Reshaping a nanobody against a DUF2493 protein

The surface this nanobody covers, on a DUF2493 domain-containing protein from Hymenobacter, is mostly helical. It mixes nonpolar side chains with polar and charged ones, including several arginines. The structures here are modelled, and every effect on binding comes from computation rather than experiment.

Target sequence: MKLAVIGSRQAATEAHYQQLARELDALAAARPITLIISGGAVGPDTHCVRYAKARGIPIQIHHPDYQSHGRAAPLVRNQLIINEAEACFALWDGVSKGTGHALRLARKRGLHLIIVVPLP

Starting nanobody: QWQLVESGGGLVQAGGSLRLSCTASGFISDILFMGWYRQTAGNEREWVALIDSIDETFYADSVKGRFTISRDNAKNTVYLQMNSLKPEDTAVYYCTALIRRGGRGSSAEYWGQGTPVTVSS

Predicted structure:
């Protein structure tokens, strides 16, 4: 499955990486991950790149294009991520707006698997 | 072929209103977003407003409360209602759209030719 990985920027510690890695290993055991799709931000977006490299999973990164879209660039980037994904995994504090927006897009798109793991 | 056609620009006095429209023509499944950008001579294009695939709207701080973006999905048309116009709103206004292609995660971004807006003091 093509998996979008999103989450709160503050989920940037080594402990958060290990948590993300355990969750993604469990997902992969049930349904093979064929592509990881990242937004290139700090936190889960960066952690999933490290995870993908460690597991030999292809990675695609959609960086915000501030030159073309200015302050709207993160909003546009979220559309690109969700348009490609079949499933979505979020490590989310429940309040960060960028992750919340991406989750609403994922639900409207009808992704067949959406997993939200809260931060402590 | 995808085309974006803007209309509604013109000359207006400060405090006045204009309504811009932008129609995406072509053979389309899904529009992922449509938006408005503007550019003054010698400056970079700046974002004004965006409406996404779930009809959530977003605005640059400089236009909040004065500008409203809306969409008619049946016509693939986006509108920008511009109220309480200021001389600083003088620019060429460009429409953009992000379009899903083929339903396989591919997409393409399109830009209109622009419609000039002049706000006189």
């Amino acid at each position: 499955m093509k998996l979008a990985v999103i989450g709160s920027r503050q989920a940037a510690t080594e402990a958060h990486y290990q948590q993300l890695a355990r969750e993604l290993d469990a997902l992969a055991a049930a349904r093979p991950i064929t592509l990881i799709i990242s937004g290139g931000a700090v936190g889960p977006d960066t952690h999933c790149v490290r995870y993908a490299k460690a597991r030999g999973i292809p990675i695609q990164i959609h960086h915000p294009d501030y030159q073309s879209h200015g302050r709207a660039a993160p909003l546009v980037r979220n559309q690109l991520i969700i348009n490609e994904a079949e499933a979505c995994f979020a490590l989310w504090d429940g309040v960060s707006k960028g992750t919340g927006h991406a989750l609403r897009l994922a639900r409207k798109r009808g992704l067949h698997l959406i997993i939200v793991v809260p931060l402590p | 072929q995808w085309q974006l056609v803007e209309s509604g620009g013109g000359l207006v006095q400060a405090g006045g209103s204009l309504r811009l429209s932008c129609t995406a023509s072509g053979f389309i499944s899904d529009i992922l977003f449509m938006g408005w950008y503007r550019q003054t001579a010698g400056n970079e294009r700046e974002w004004v407003a965006l409406i996404d695939s779930i009809d959530e709207t977003f605005y640059a701080d400089s236009v909040k409360g004065r500008f409203t973006i809306s969409r008619d999905n049946a016509k693939n048309t986006v509108y920008l209602q511009m109220n309480s116009l200021k001389p600083e709103d003088t620019a060429v206004y460009y429409c953009t759209a992000l379009i899903r292609r083929g339903g396989r995660g591919s997409s393409a971004e399109y830009w209109g030719q622009g419609t000039p807006v002049t706000v006189s003091s």

At the start, the binder's CDR1 meets target V76 and N83, its CDR2 lies against L75 and the helix running from H101 to K108, and its CDR3 reaches H69, L80, N83 and R109. The framework also takes part, covering target H69, R71 and A72. All swaps are in the binder.

The first design swaps L to H at position 32, and once it is adopted, the binder is predicted to hold the target about as before. In CDR1, leucine rests against target N83. Histidine keeps that contact, adds a hydrogen bond to it and reaches target Q79. Extra contacts do not guarantee a better interface, and the starting sequence stays.

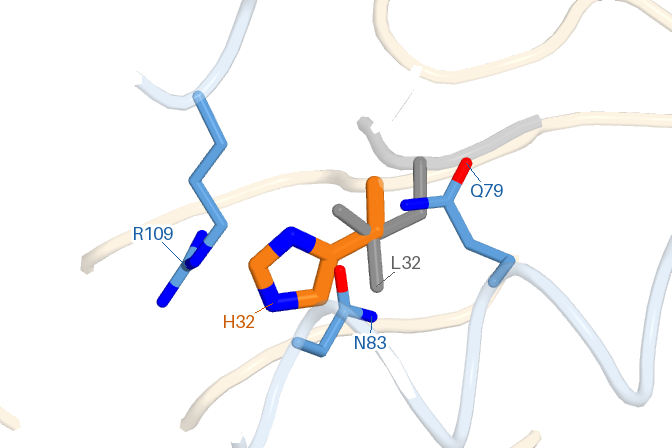
L to H at position 32, with the old side chain gray, the new one orange, and target Q79, N83 and R109 blue. Only one of the repeated predictions is pictured each time, with dashes for its possible hydrogen bonds; a bond that most other predictions lack is treated as absent in the text.

The next design pairs L to I at position 50 with I to Y at position 54, and the predicted outcome for binding is a loss. In CDR2, L50 only grazes target A72 and V76, while I54 lies against target R104, L105 and K108. The variant cannot be placed reliably on the target. Tyrosine may be too bulky, but either swap could be responsible, and neither is kept.

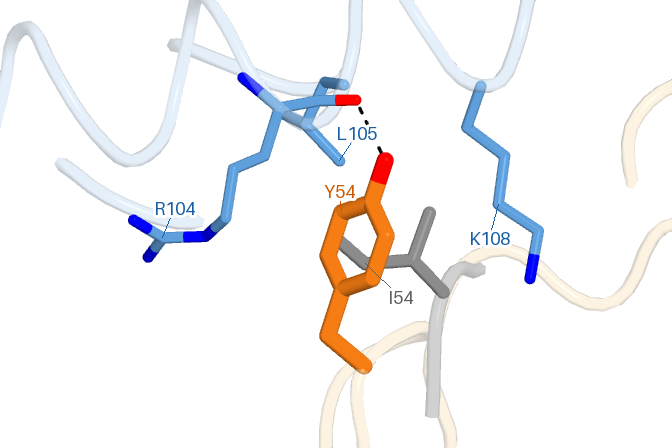
I to Y at position 54, with target R104, L105 and K108.

If F to A at position 58 is introduced, binding is expected to improve. The CDR2 phenylalanine leans on target L75 and H101, whereas alanine sits against A72. Binder W47 now also covers target H69 and G70, and binder Y37 hydrogen bonds to the backbone of target S68, although some packing disappears, including binder L98 on target L80. Removing the ring may let the framework settle more comfortably. This becomes the best design so far.

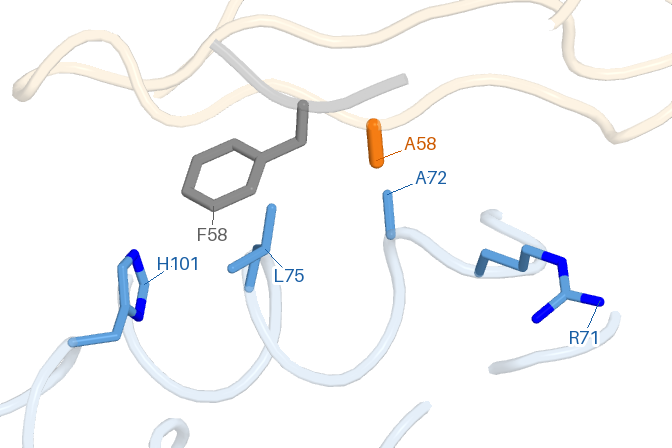
F to A at position 58, with target R71, A72, L75 and H101.

For I to L at position 54 together with S to G at position 107, the computed result is weaker engagement. Binder I54 now contacts target H101, R104, L105 and K108, while S107 in CDR3 just brushes target L80 and N83. No dependable arrangement emerges for the variant. Leucine differs from isoleucine only in branching, so shape may matter here, though glycine could also loosen CDR3. Both swaps are dropped.

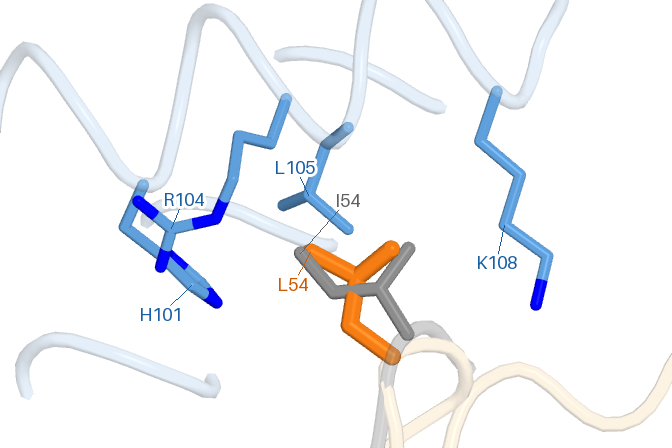
I to L at position 54, with target H101, R104, L105 and K108.

With L to V at position 50 and I to W at position 54 in place, the binder is predicted to bind far more loosely. In the best design so far, L50 rests on target A72 and I54 on the helix around target L105. The new contacts cannot be assigned with confidence. Valine might fall short of its partner while tryptophan crowds the helix, and the pair is set aside.

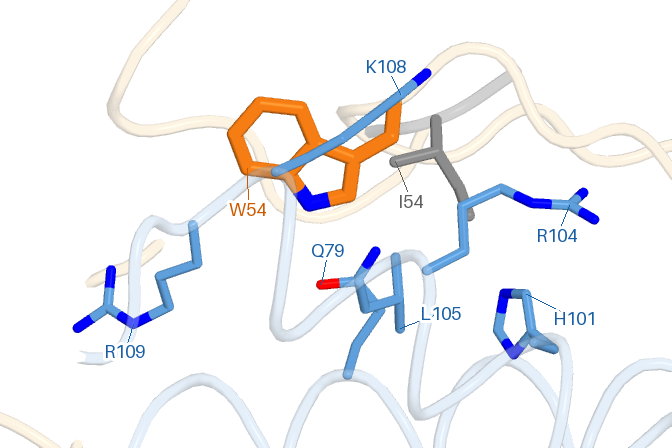
I to W at position 54, with target Q79, H101, R104, L105, K108 and R109.

The modelled outcome for I to P at position 54 with R to I at position 100, against the best design so far, is a large loss. Binder R100 lies against target R109 despite their shared positive charge. Isoleucine would remove that repulsion but also shorten the side chain, and proline restricts the CDR2 backbone. Without a trustworthy model of the complex the cause stays open, and neither swap goes forward.

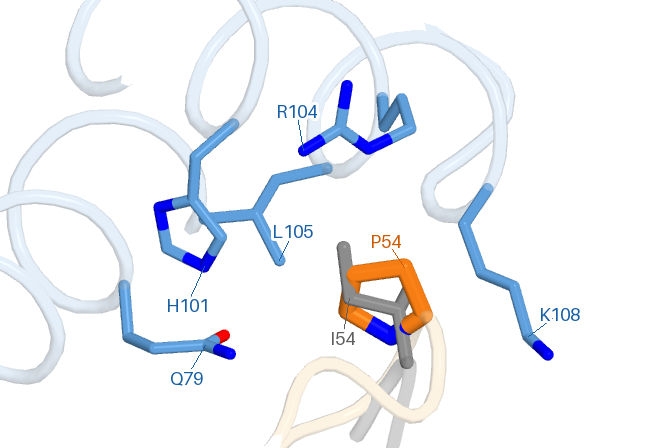
I to P at position 54, with target Q79, H101, R104, L105 and K108.

If A to V at position 58 is introduced, binding is predicted to weaken. Valine keeps alanine's contact with target A72 and also touches R71. Since phenylalanine also fares worse than alanine, a plausible reading is that extra bulk here disturbs the fit of the surrounding surface. Alanine stays.

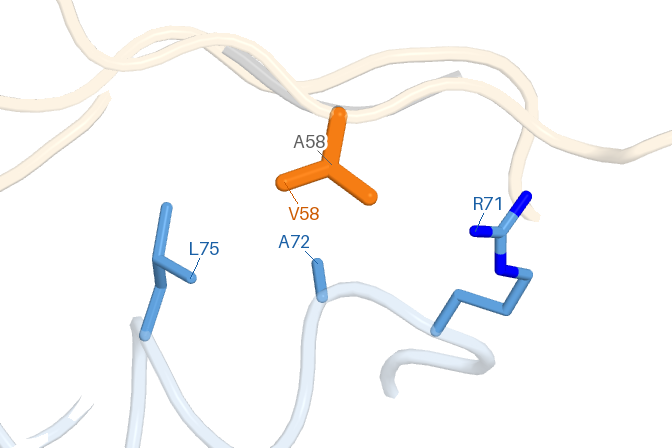
A to V at position 58, with target R71, A72 and L75.

For R to S at position 104 of the binder, computed engagement is essentially unchanged. This CDR3 arginine sits near the similarly charged target R109. Serine removes that pairing and only skims target K2, while binder R100 gains a hydrogen bond to the backbone of target N83. The apparent repulsion seems to cost little, and the arginine remains.

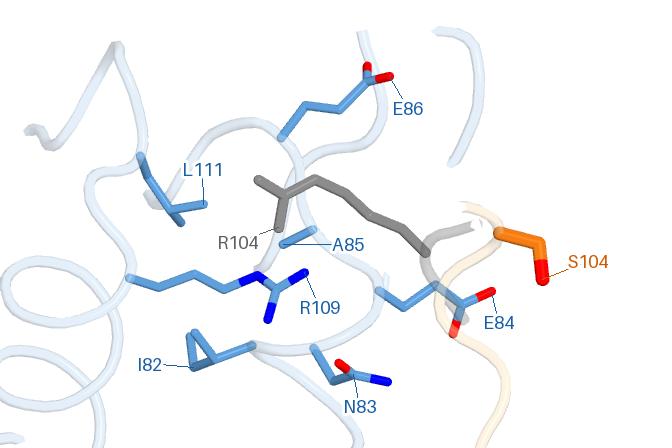
R to S at binder position 104, with target residues including N83, A85, E86 and R109.

Once A to G at position 58 is adopted, the binder is expected to hold the target far more loosely. Glycine lacks the methyl group that alanine sets against target A72, and the variant finds no convincing placement. Lost packing or a more flexible backbone could explain this. Position 58 appears to need a side chain, but a very small one, so alanine is retained.

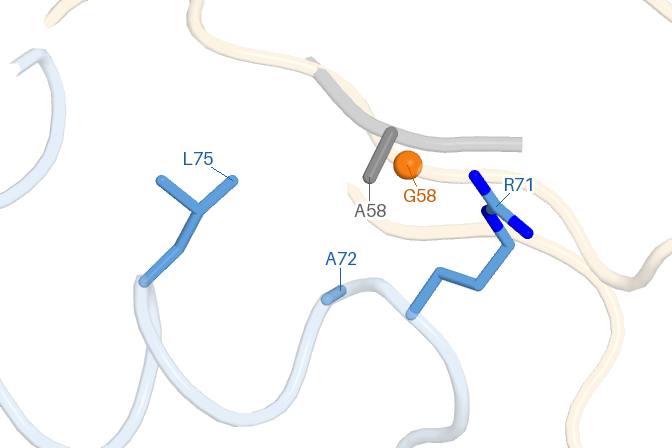
A to G at position 58, with target R71, A72 and L75.

The predicted outcome for L to I at position 50 alone, compared with the best design so far, is a loss. Both side chains rest on target A72, so the contacts do not explain the difference. Branching next to the backbone may fit poorly here, which means the earlier losses involving isoleucine or valine at this position cannot be pinned on position 54 alone. Leucine stays.

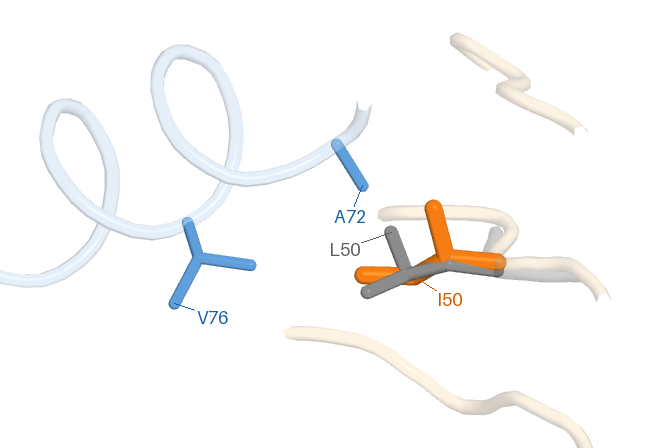
L to I at position 50, with target A72 and V76.

If S to N at position 53 is introduced, modelled binding improves. Both serine and asparagine hydrogen bond from CDR2 to target Q79, so the partner is unchanged. Asparagine reaches farther and its amide can both donate and accept, which may give better geometry against the glutamine. This becomes the best design so far, carrying N53 alongside A58.

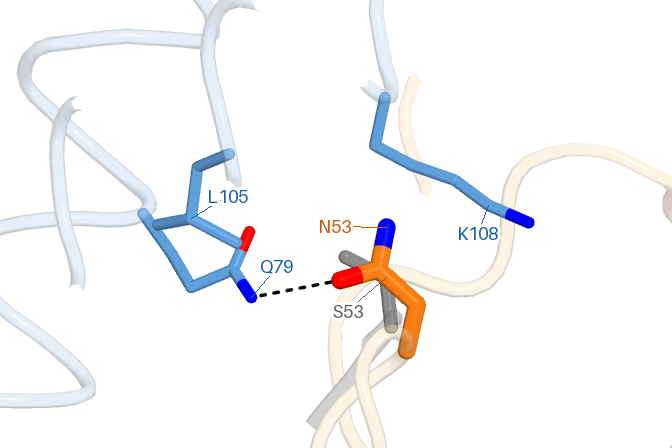
S to N at position 53, with target Q79, L105 and K108.

For D to E at position 30 combined with A to G at position 108, the computed result is stronger engagement. Neither position, in CDR1 and CDR3 respectively, touches the target consistently before or after, and the backbone of binder S106 loses a hydrogen bond to target N83. The contacts do not account for the gain, and neither swap can be credited alone. Both are carried forward.

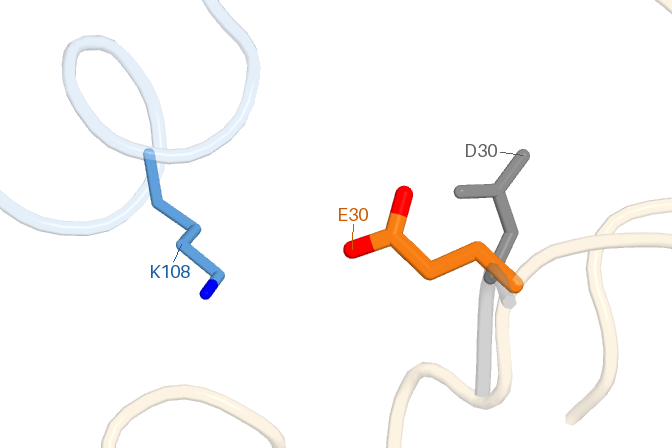
D to E at position 30, with target K108.

With F to I at position 33 and T to I at position 57 adopted, the binder is predicted to bind about as before. In CDR1, F33 rests on target V76, and isoleucine extends that contact to L75 and Q79. Binder position 57 only grazes target L75 either way. Elsewhere, binder S106 regains its backbone bond to target N83, but binder K64 approaches the likewise positive target R71. These changes may offset one another, and the pair is not kept.

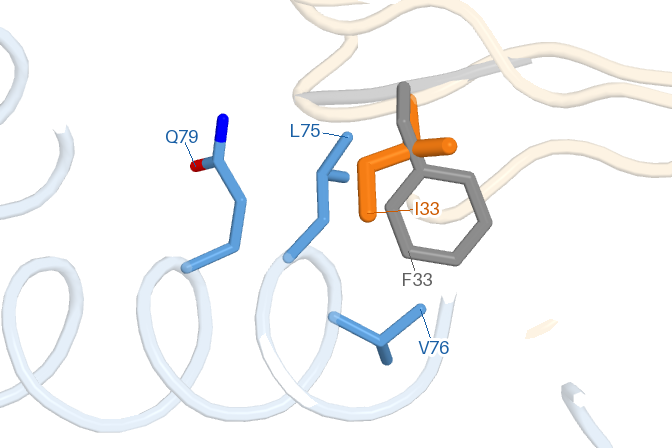
F to I at position 33, with target L75, V76 and Q79.

The expected outcome for S to Y at position 106, against the best design so far, is a loss in binding. Both side chains make only glancing contact with target N83, and binder E109 gains a hydrogen bond to target H69. The contacts offer no clear cause, although a large ring with little to lie against may burden CDR3. Serine stays.

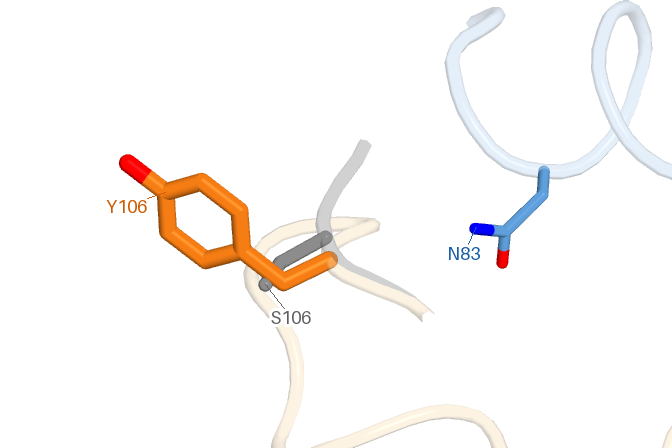
S to Y at position 106, with target N83.

If F to I at position 33 and S to Y at position 106 are introduced together, binding is predicted to weaken. Binder I33 touches target Q79 as well as V76, and position 106 goes from brushing target N83 to bonding with it through the backbone. Tyrosine is the likelier cause, since it is unfavorable alone. Neither swap is kept.

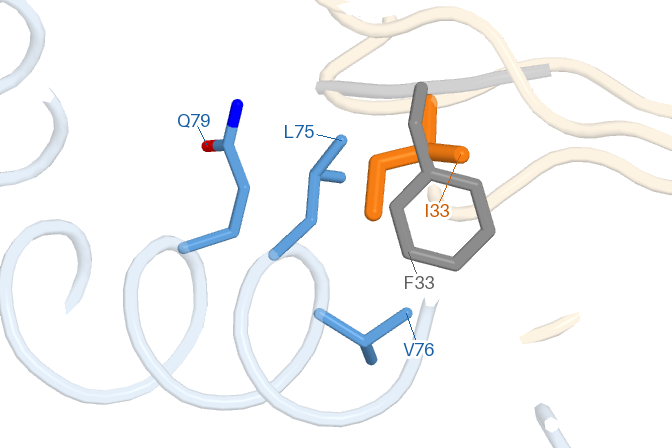
F to I at position 33, with target L75, V76 and Q79.

The best design overall carries D to E at position 30, S to N at position 53, F to A at position 58 and A to G at position 108. Its predicted binding is far better than that of the starting nanobody, with moderate confidence in the modelled interface.

Final nanobody: QWQLVESGGGLVQAGGSLRLSCTASGFISEILFMGWYRQTAGNEREWVALIDNIDETAYADSVKGRFTISRDNAKNTVYLQMNSLKPEDTAVYYCTALIRRGGRGSSGEYWGQGTPVTVSS

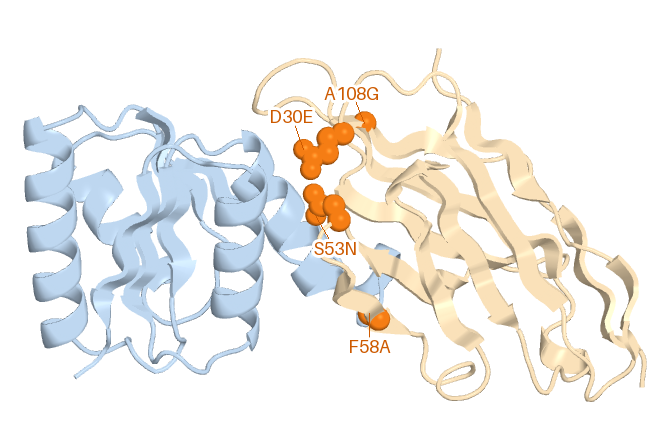
The whole final complex, with the target pale blue, the binder pale orange and the side chains that differ from the start as orange spheres.

For this target, the predictions favor a close fit around its A72, supplied by binder W47, leucine at position 50 and alanine at position 58. They favor asparagine over serine at position 53, facing target Q79. The best model also sets nonpolar F33 on target V76 and I54 on the helix around target L105. Around these, binder Y37, D52 and R100 hydrogen bond to target S68, H101 and N83, and binder E56 and D61 form salt bridges with target R104 and R71, though none of these polar contacts is tested alone. Binder E30 and G108 are favored as a pair, for reasons the contacts leave unclear.

The predictions argue against glycine or larger side chains in place of binder A58, isoleucine at position 50 and tyrosine at position 106. They also suggest keeping I54, since every design replacing it fares worse, although each carries a second swap. On this surface, they reward side chains of suitable size and shape more reliably than added contacts.